# Interface mutations in a nanobody designed against molybdenum cofactor guanylyltransferase

The starting nanobody covered a patch of helix, strand and loop on molybdenum cofactor guanylyltransferase from Rhodobacterales. Its CDR3 ran along a target strand, while CDR2 and framework residues met a neighboring helix. All structures and binding effects described here were computed, and none was measured experimentally.

Target sequence: MTAPWVMILAGGGSRRMGGTDKALLPLAGHPLIAHVRDRIEPQAGAVAVNTNTLGGLAGIDLPCHPDTLPDRPGPLAGILTAIRWARELGDQPFVITVPADAPFLPGDLIPRLMLAADDPAHHAALAASGGRLHPVCGLWPTALADDLDRAIRGGTRRVTDWTTAIDARTANFPATDPDPFYNVNTPEDLTRAAAYLDGTT

Starting nanobody: QVQLAETGGGLVQPGGARTLSCAASESISSFNILGWYRQAPGKPRELVAEINTEGTTKYGDSLKGRFTISRDNAANTVNLQMNNLAPEDTALYYCNAKRITTRVSLSYWGQGTQVTVSS

The predicted pose of the binder on its target:
């Protein structure tokens, strides 16, 4: 039995912080995505990155994949790319996605998602903490590729609209300080994340 | 089908030393990265050390220069020398090998070998 495949979702398409790809912003001297990689690699059998950045993410030692459905950008396109990648290259019955901007992901994320799915080849699961869903952090049966393609082409854009339609299950995690699913979206978030790593405020 | 087999675990007194060895079913030169991870009870698996094909090493933050990874191409093994062991080093130690292509970074894992440092 092999550990699951994981795709890190870095492909939002737009820069929000100083003209730099957010995944490459330094946090405590290392790219933001490198913190995510270091939390995920010990749990994974394979890793790649979803990004639409031309030429990939230079200086990161992970393979990069652009959206397989590039004319409909958004987080569901990234999940579809992960599903196709894991099915076509690895013949995997399911795949894990995680966001590139969550540097504190739990070390037991993947086992907890699998437990919540119960039957991960047929049931999706997504992470939650403190009553809040983290929809791009989830487990996806690869058999859902055509369903997801149809949903995107039919105009579905929000991950939670799709996960509600497929009756996705929820893996509940403790809400700690910092929250394990804390993500970096603004310069204030980056400053706060750095303070957490430093242990000062 | 890649198989990794760890040896060298067991009971060690505080301050003691141990060498762990990992034998691979394929040439170790066929992997881009070889490494050691560990998992203490109730804790997530964490990096201990890794070494690439060029001999560049990376170590986990908490090890304070006490551990050394090396590769032995003639024996087809990757080894972890552990010195000045403390009860906090008690864990299941896993060999890891990575094969990196343009499309996927694949990880292969051993079954692990237990190192127990008496308190």
């Amino acid at each position: 039995m092999t550990a699951p495949w994981v795709m890190i979702l870095a492909g939002g398409g737009s820069r929000r912080m100083g003209g730099t790809d957010k995944a490459l912003l330094p946090l405590a001297g290392h790219p933001l995505i490198a913190h995510v990689r270091d939390r995920i690699e010990p749990q994974a059998g394979a890793v790649a990155v979803n990004t639409n950045t031309l030429g990939g993410l230079a200086g990161i030692d992970l393979p990069c994949h652009p959206d397989t459905l590039p004319d409909r950008p958004g987080p569901l396109a990234g999940i579809l790319t992960a599903i196709r990648w894991a099915r076509e290259l690895g013949d995997q019955p399911f795949v894990i996605t995680v966001p590139a901007d969550a540097p504190f992901l739990p070390g037991d994320l993947i086992p907890r998602l699998m437990l919540a799915a119960d039957d991960p080849a047929h049931h999706a699961a997504l992470a939650a903490s403190g009553g809040r869903l983290h929809p791009v952090c989830g487990l996806w049966p690869t058999a859902l590729a055509d369903d997801l393609d149809r949903a995107i082409r039919g105009g579905t854009r929000r991950v939670t609209d799709w996960t509600t339609a497929i009756d996705a299950r929820t893996a509940n995690f403790p809400a700690t300080d910092p929250d394990p699913f804390y993500n970096v979206n603004t310069p204030e978030d980056l400053t706060r994340a750095a303070a957490y790593l430093d242990g000062t405020t | 089908q890649v198989q990794l087999a760890e040896t060298g675990g067991g009971l060690v007194q505080p301050g003691g030393a141990r060498t762990l060895s990992c034998a691979a079913s394929e040439s170790i030169s066929s992997f881009n990265i070889l490494g050691w991870y560990r998992q203490a009870p109730g804790k997530p698996r964490e990096l201990v050390a890794e070494i690439n094909t060029e001999g560049t090493t990376k170590y986990g933050d908490s090890l304070k220069g006490r551990f050394t990874i090396s590769r032995d191409n003639a024996a087809n093994t990757v080894n972890l020398q552990m010195n000045n062991l403390a009860p906090e080093d008690t864990a299941l130690y896993y060999c890891n090998a990575k094969r990196i292509t343009t499309r996927v970074s694949l990880s292969y894992w051993g079954q692990g070998t237990q190192v127990t440092v008496s308190s």

Residues were numbered sequentially along each chain, without an antibody numbering scheme. Each candidate was built on, and compared with, the current lead, meaning the best design up to that point.

## K58R

Binder Lys58, in CDR2, formed a salt bridge with target Asp38 near the like-charged Arg37. When introduced into the starting nanobody, K58R improved predicted binding.

Arg58 kept both neighbors and also reached target His30. Elsewhere, binder Glu50 paired with Arg37, and binder Ile33 and Leu47 met target Asp61 and Asp38, respectively, although some contacts lapsed, including the backbone hydrogen bond from binder Ser107 to target Gly45. The broad guanidinium group may have suited Asp38 better, but these wider adjustments could also have contributed. K58R was carried forward.

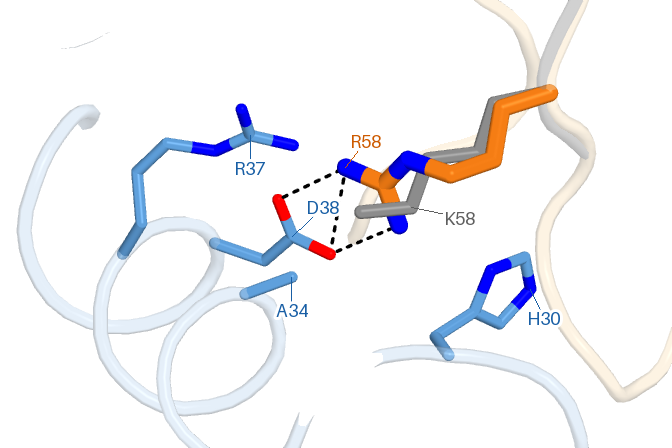
K58R near target His30, Arg37 and Asp38, with the old binder laid onto the new pose (old side chain gray, new side chain orange, target residues blue). Only one of the repeated predictions is pictured each time, with dashes for its possible hydrogen bonds; only those that persist from model to model count as bonds in the text.

## R103K

In CDR3, binder Arg103 made backbone hydrogen bonds with target His65 and Trp85 and rested against Leu89. R103K yielded a binder expected to grip the target about as firmly as the current lead.

Lys103 preserved these contacts and added packing against His65. Exchanging one long cation for another apparently changed little, and the mutation was not kept.

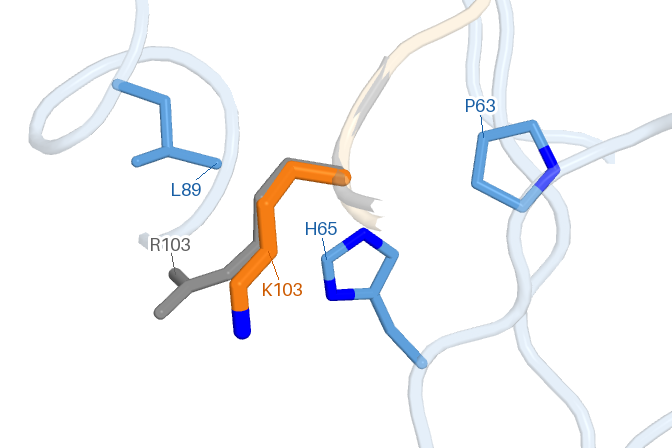
R103K beside target Pro63, His65 and Leu89.

## R58Y

Binder Arg58 lay against target His30 and paired with Asp38, close to Arg37. The R58Y variant's modelled grip was far looser than before.

Tyr58 still touched His30 but offered Asp38 only a neutral hydrogen bond, and binder Glu50 now sat near the like-charged target Glu41. Loss of the salt bridge was a plausible cause, and Arg58 stayed.

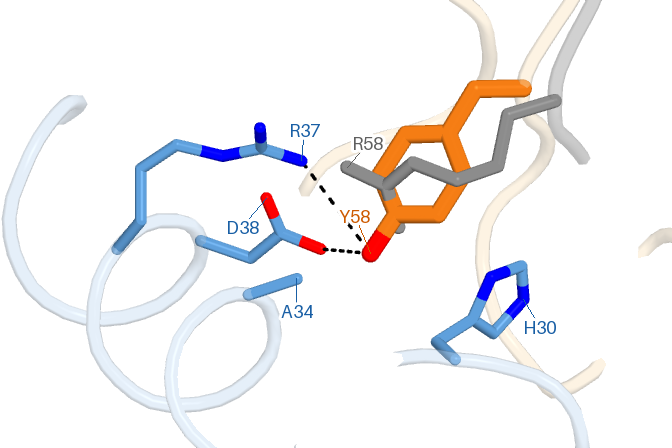
R58Y with target His30, Arg37 and Asp38.

## R103T

Binder Arg103 held target His65 and Trp85 through backbone hydrogen bonds and touched Leu89. Against the current lead, R103T was predicted to win on binding.

Thr103 made the same contacts, and neighboring binder Val104 gained one with target Ala46. Shedding a flexible, charged side chain that had no salt-bridge partner may have helped on this largely nonpolar patch. K58R/R103T became the current lead.

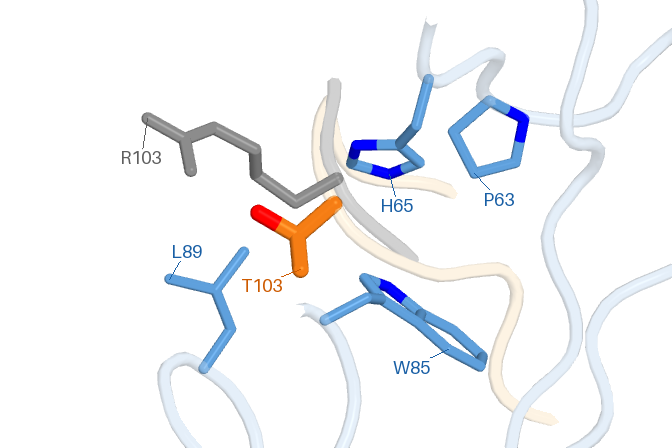
R103T among target Pro63, His65, Trp85 and Leu89.

## I33Y/S107L

Binder Ile33, in CDR1, leaned on target Asp61, whereas binder Ser107, in CDR3, only grazed target Glu41. Introduced together, I33Y/S107L improved computed binding.

Tyr33 hydrogen-bonded to Asp61. Leu107 settled against target Glu41, Ala44, Gly45 and Ala46 and restored the backbone bond to Gly45. Binder framework residues Arg45 and Trp109 gained hydrogen bonds to the target backbone, while the Glu50 salt bridge and the Arg58 contact with His30 were among those lost. Leucine probably covered the small loop residues well, but this candidate alone could not separate the two mutations. Both were carried forward.

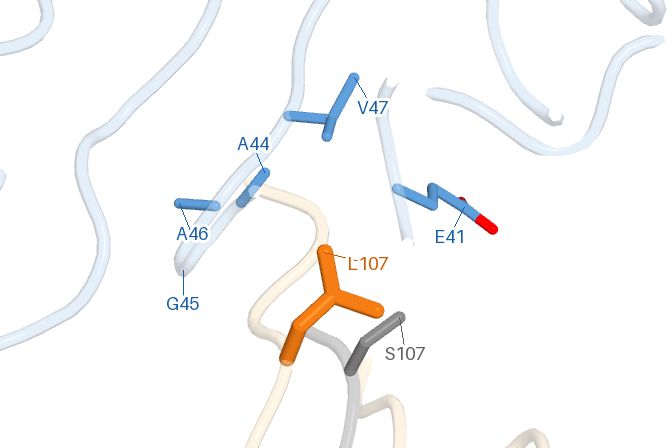
S107L against target Glu41, Ala44, Gly45, Ala46 and Val47.

## Y33V

Binder Tyr33 was hydrogen-bonded to target Asp61. Y33V yielded a binder predicted to hold the target less firmly than the current lead.

Val33 made no lasting target contact, presumably because it was too short to span the gap. Tyr33 was retained.

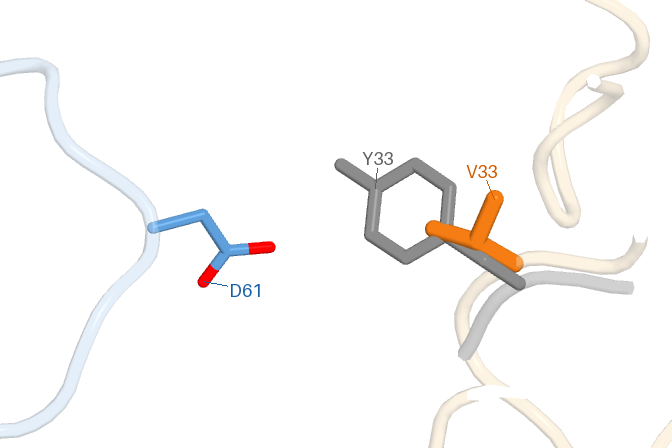
Y33V and target Asp61.

## K98S

Binder Lys98, in CDR3, formed a salt bridge with target Glu41. The K98S variant's predicted grip was much looser than before.

Ser98 had no stable partner on the target, and the nanobody shifted its pose. This suggested that the charge pair helped position the whole binder, a role that a short, neutral side chain could not fill. The candidate was set aside.

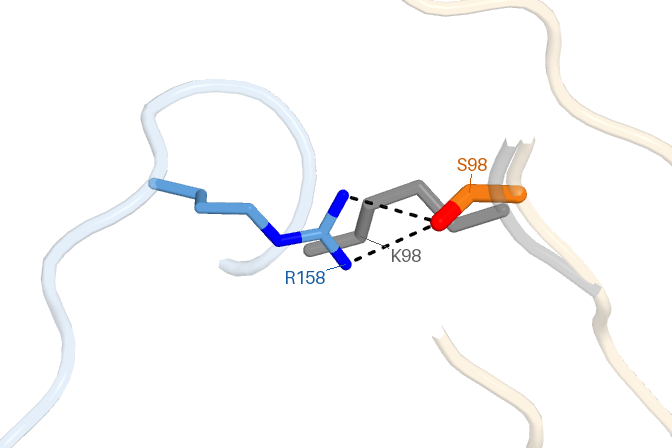
K98S with target Arg158, the old binder laid onto the new pose.

## L107H

Binder Leu107 covered target Glu41, Ala44, Gly45 and Ala46. Against the current lead, L107H was expected to lose on binding.

His107 kept the backbone bond to Gly45, added a hydrogen bond to the Ala44 backbone and touched target Val47, but no longer packed against Ala44 or Ala46. Binder Glu50 also lay near Glu41. The extra polar bond seemingly did not repay the lost nonpolar contact, and Leu107 remained.

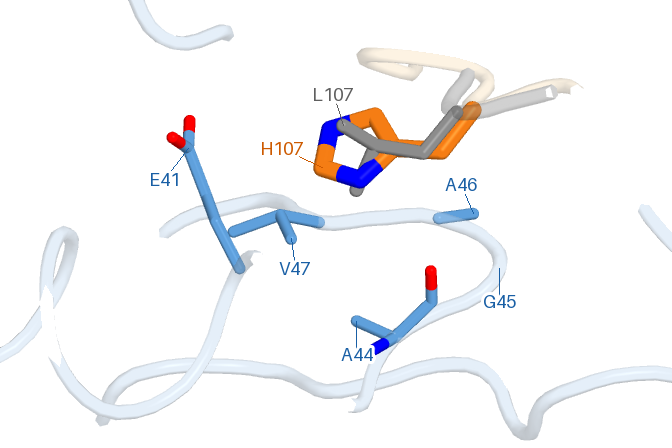
L107H beside target Glu41 and Ala44 through Val47.

## R58P/V104L

Binder Arg58 paired with target Asp38, and binder Val104, in CDR3, nestled among target Trp5, Ala46 and Trp85. When introduced into the current lead, R58P/V104L impaired modelled binding.

Pro58 made no consistent target contact, while Leu104 kept both tryptophans but lost Ala46. The missing salt bridge was a likely contributor, given R58Y, although neither mutation was tested alone. Neither was kept.

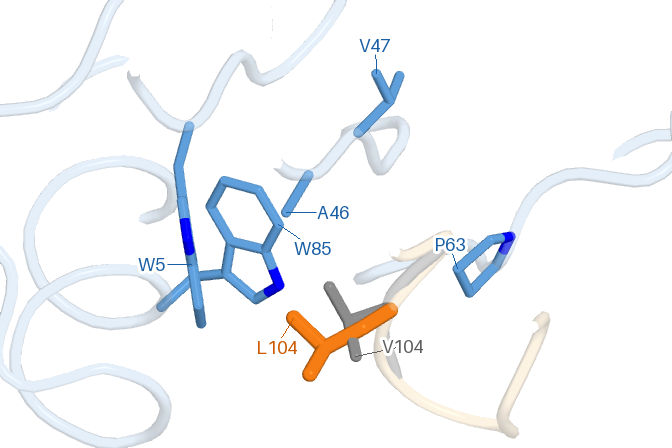
V104L among target Trp5, Ala46, Val47, Pro63 and Trp85.

## L106F

Binder Leu106, in CDR3, only brushed target Trp5, Gly45 and Ala46. L106F gave a binder computed to grip about as firmly as the current lead.

Phe106 packed against Trp5, and binder Val104 and Ser105 picked up target Leu89 and Pro63, respectively. The contacts did not explain why this extra packing brought no gain. Leu106 stayed.

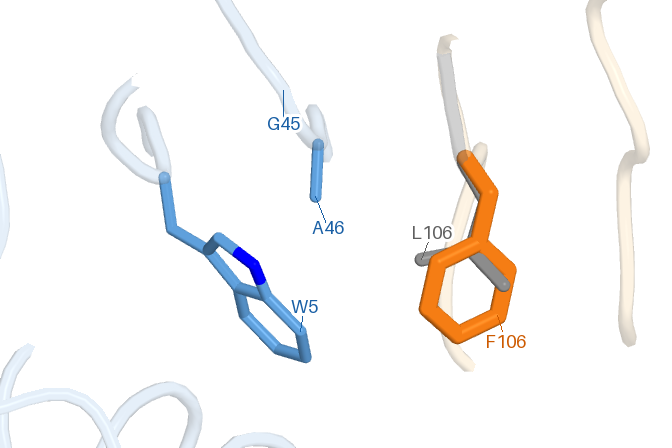
L106F near target Trp5, Gly45 and Ala46.

## S105Q

Binder Ser105, in CDR3, shared a backbone hydrogen bond with Val47 on the target strand. The S105Q variant's predicted grip was neither clearly tighter nor looser than before.

Gln105 kept that bond, hydrogen-bonded to target Glu41 and touched Leu62, while binder Glu50 came near Glu41. Charge repulsion or the cost of desolvating the amide may have offset the additions. The current lead was unchanged.

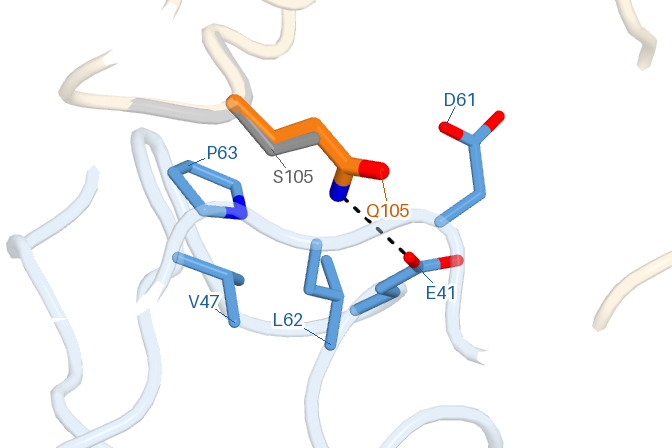
S105Q with target Glu41, Val47 and Leu62.

## L107R

Binder Leu107 lay across target Glu41 and Ala44 through Ala46. Against the current lead, L107R was predicted to lose on binding by a wide margin.

Arg107 formed a salt bridge with Glu41, hydrogen-bonded to its backbone and kept the Gly45 bond, yet gave up both alanines. A charged group was probably a poor cover for this nonpolar spot, particularly as Glu41 already had a partner in binder Lys98. The mutation was discarded.

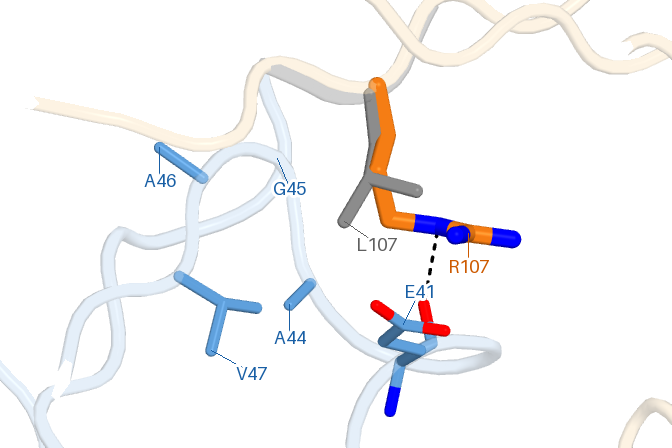
L107R against target Glu41 and Ala44 through Val47.

## T103W

Binder Thr103 made backbone bonds with target His65 and Trp85 and packed against His65 and Leu89. Introducing T103W had no clear effect on predicted binding.

Trp103 preserved these interactions, and binder Ile100 and Ser105 met target Pro63. The tie between two very different uncharged residues suggested that size mattered little at this backbone-held position. Thr103 was retained.

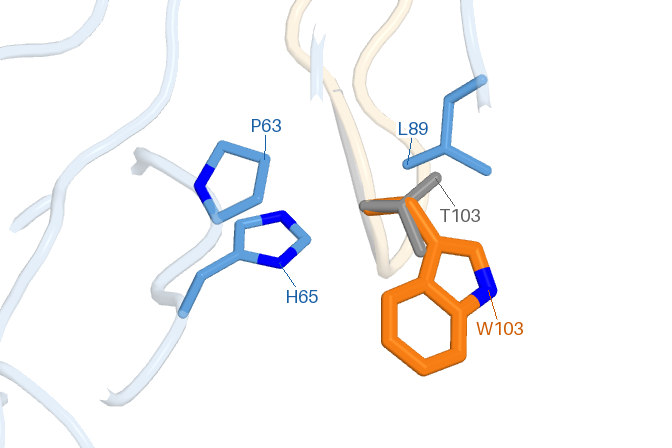
T103W beside target Pro63, His65 and Leu89.

## L107S

This mutation returned binder Leu107, which contacted target Glu41, Ala44, Gly45 and Ala46, to its starting identity. L107S yielded a binder expected to grip less firmly than the current lead.

Ser107 kept only its packing and backbone bond with Gly45, and binder Arg45 lost its hydrogen bond to target Pro42. Because Tyr33 was still present, the reversion isolated a contribution from leucine, most likely its broader nonpolar coverage. Leu107 stayed.

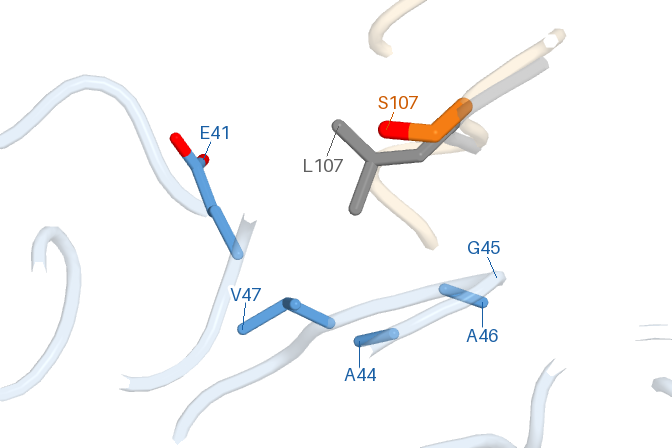
L107S with target Glu41 and Ala44 through Val47.

## Y33F

Binder Tyr33 reached target Asp61 with a hydrogen bond. The Y33F variant's modelled grip was about as tight as before.

Lacking the hydroxyl, Phe33 made only glancing contact with Asp61. Taken with Y33V, this implied that a large or aromatic side chain mattered more than the hydrogen bond. The current lead kept Tyr33.

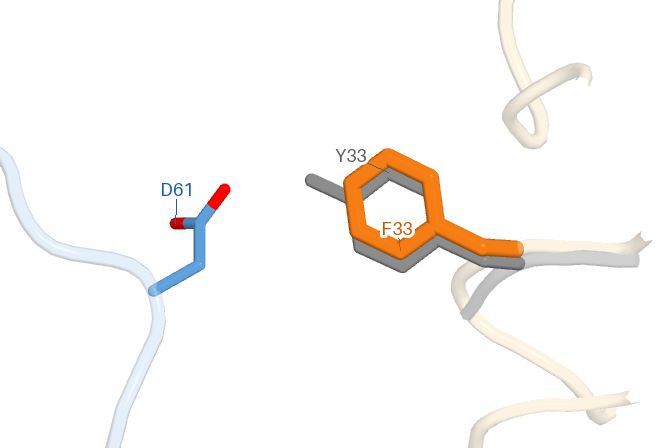
Y33F and target Asp61.

## S105L

Binder Ser105 was joined to target Val47 backbone to backbone. Against the current lead, S105L was predicted to roughly tie on binding.

Leu105 maintained the bond and touched target Leu62, with binder Glu50 again near target Glu41. Similar results for serine, glutamine and leucine pointed to the backbone as the main contributor here. The mutation was not adopted.

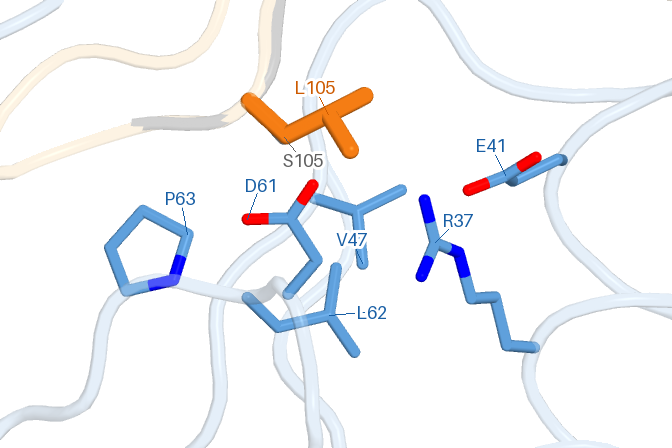
S105L among target Glu41, Val47, Leu62 and Pro63.

## I33Y/K58R/R103T/S107L

The best design overall carried I33Y/K58R/R103T/S107L. Its predicted binding was far better than that of the starting nanobody, and its interface was modelled with confidence.

Final nanobody: QVQLAETGGGLVQPGGARTLSCAASESISSFNYLGWYRQAPGKPRELVAEINTEGTTRYGDSLKGRFTISRDNAANTVNLQMNNLAPEDTALYYCNAKRITTTVSLLYWGQGTQVTVSS

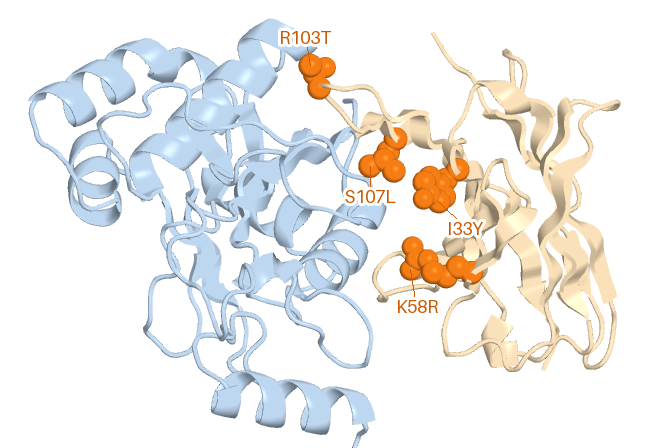
The whole final complex, with the target pale blue, the binder pale orange and the side chains that differ from the start as orange spheres.

## What the predictions favored

Along the target helix, the predictions favored positive binder residues opposite the acids: Arg58 for target Asp38 and Lys98 for target Glu41. Neutral replacements, tyrosine at 58 or serine at 98, brought large predicted losses. Binder framework residues Tyr37, Arg45 and Trp109 gathered around target Pro42 but were never varied.

Along the target strand and loop, the preferred CDR3 combined backbone hydrogen bonds from positions 103, 105 and 107 with nonpolar packing by Val104 and Leu107. Position 103 did best uncharged, positions 105 and 106 tolerated the substitutions tried, and position 33 in CDR1 favored an aromatic ring over valine. At position 107, the predictions argued against serine, histidine and especially arginine: added hydrogen bonds, and even a salt bridge, did not make up for a leucine lying over the target's alanines and glycine.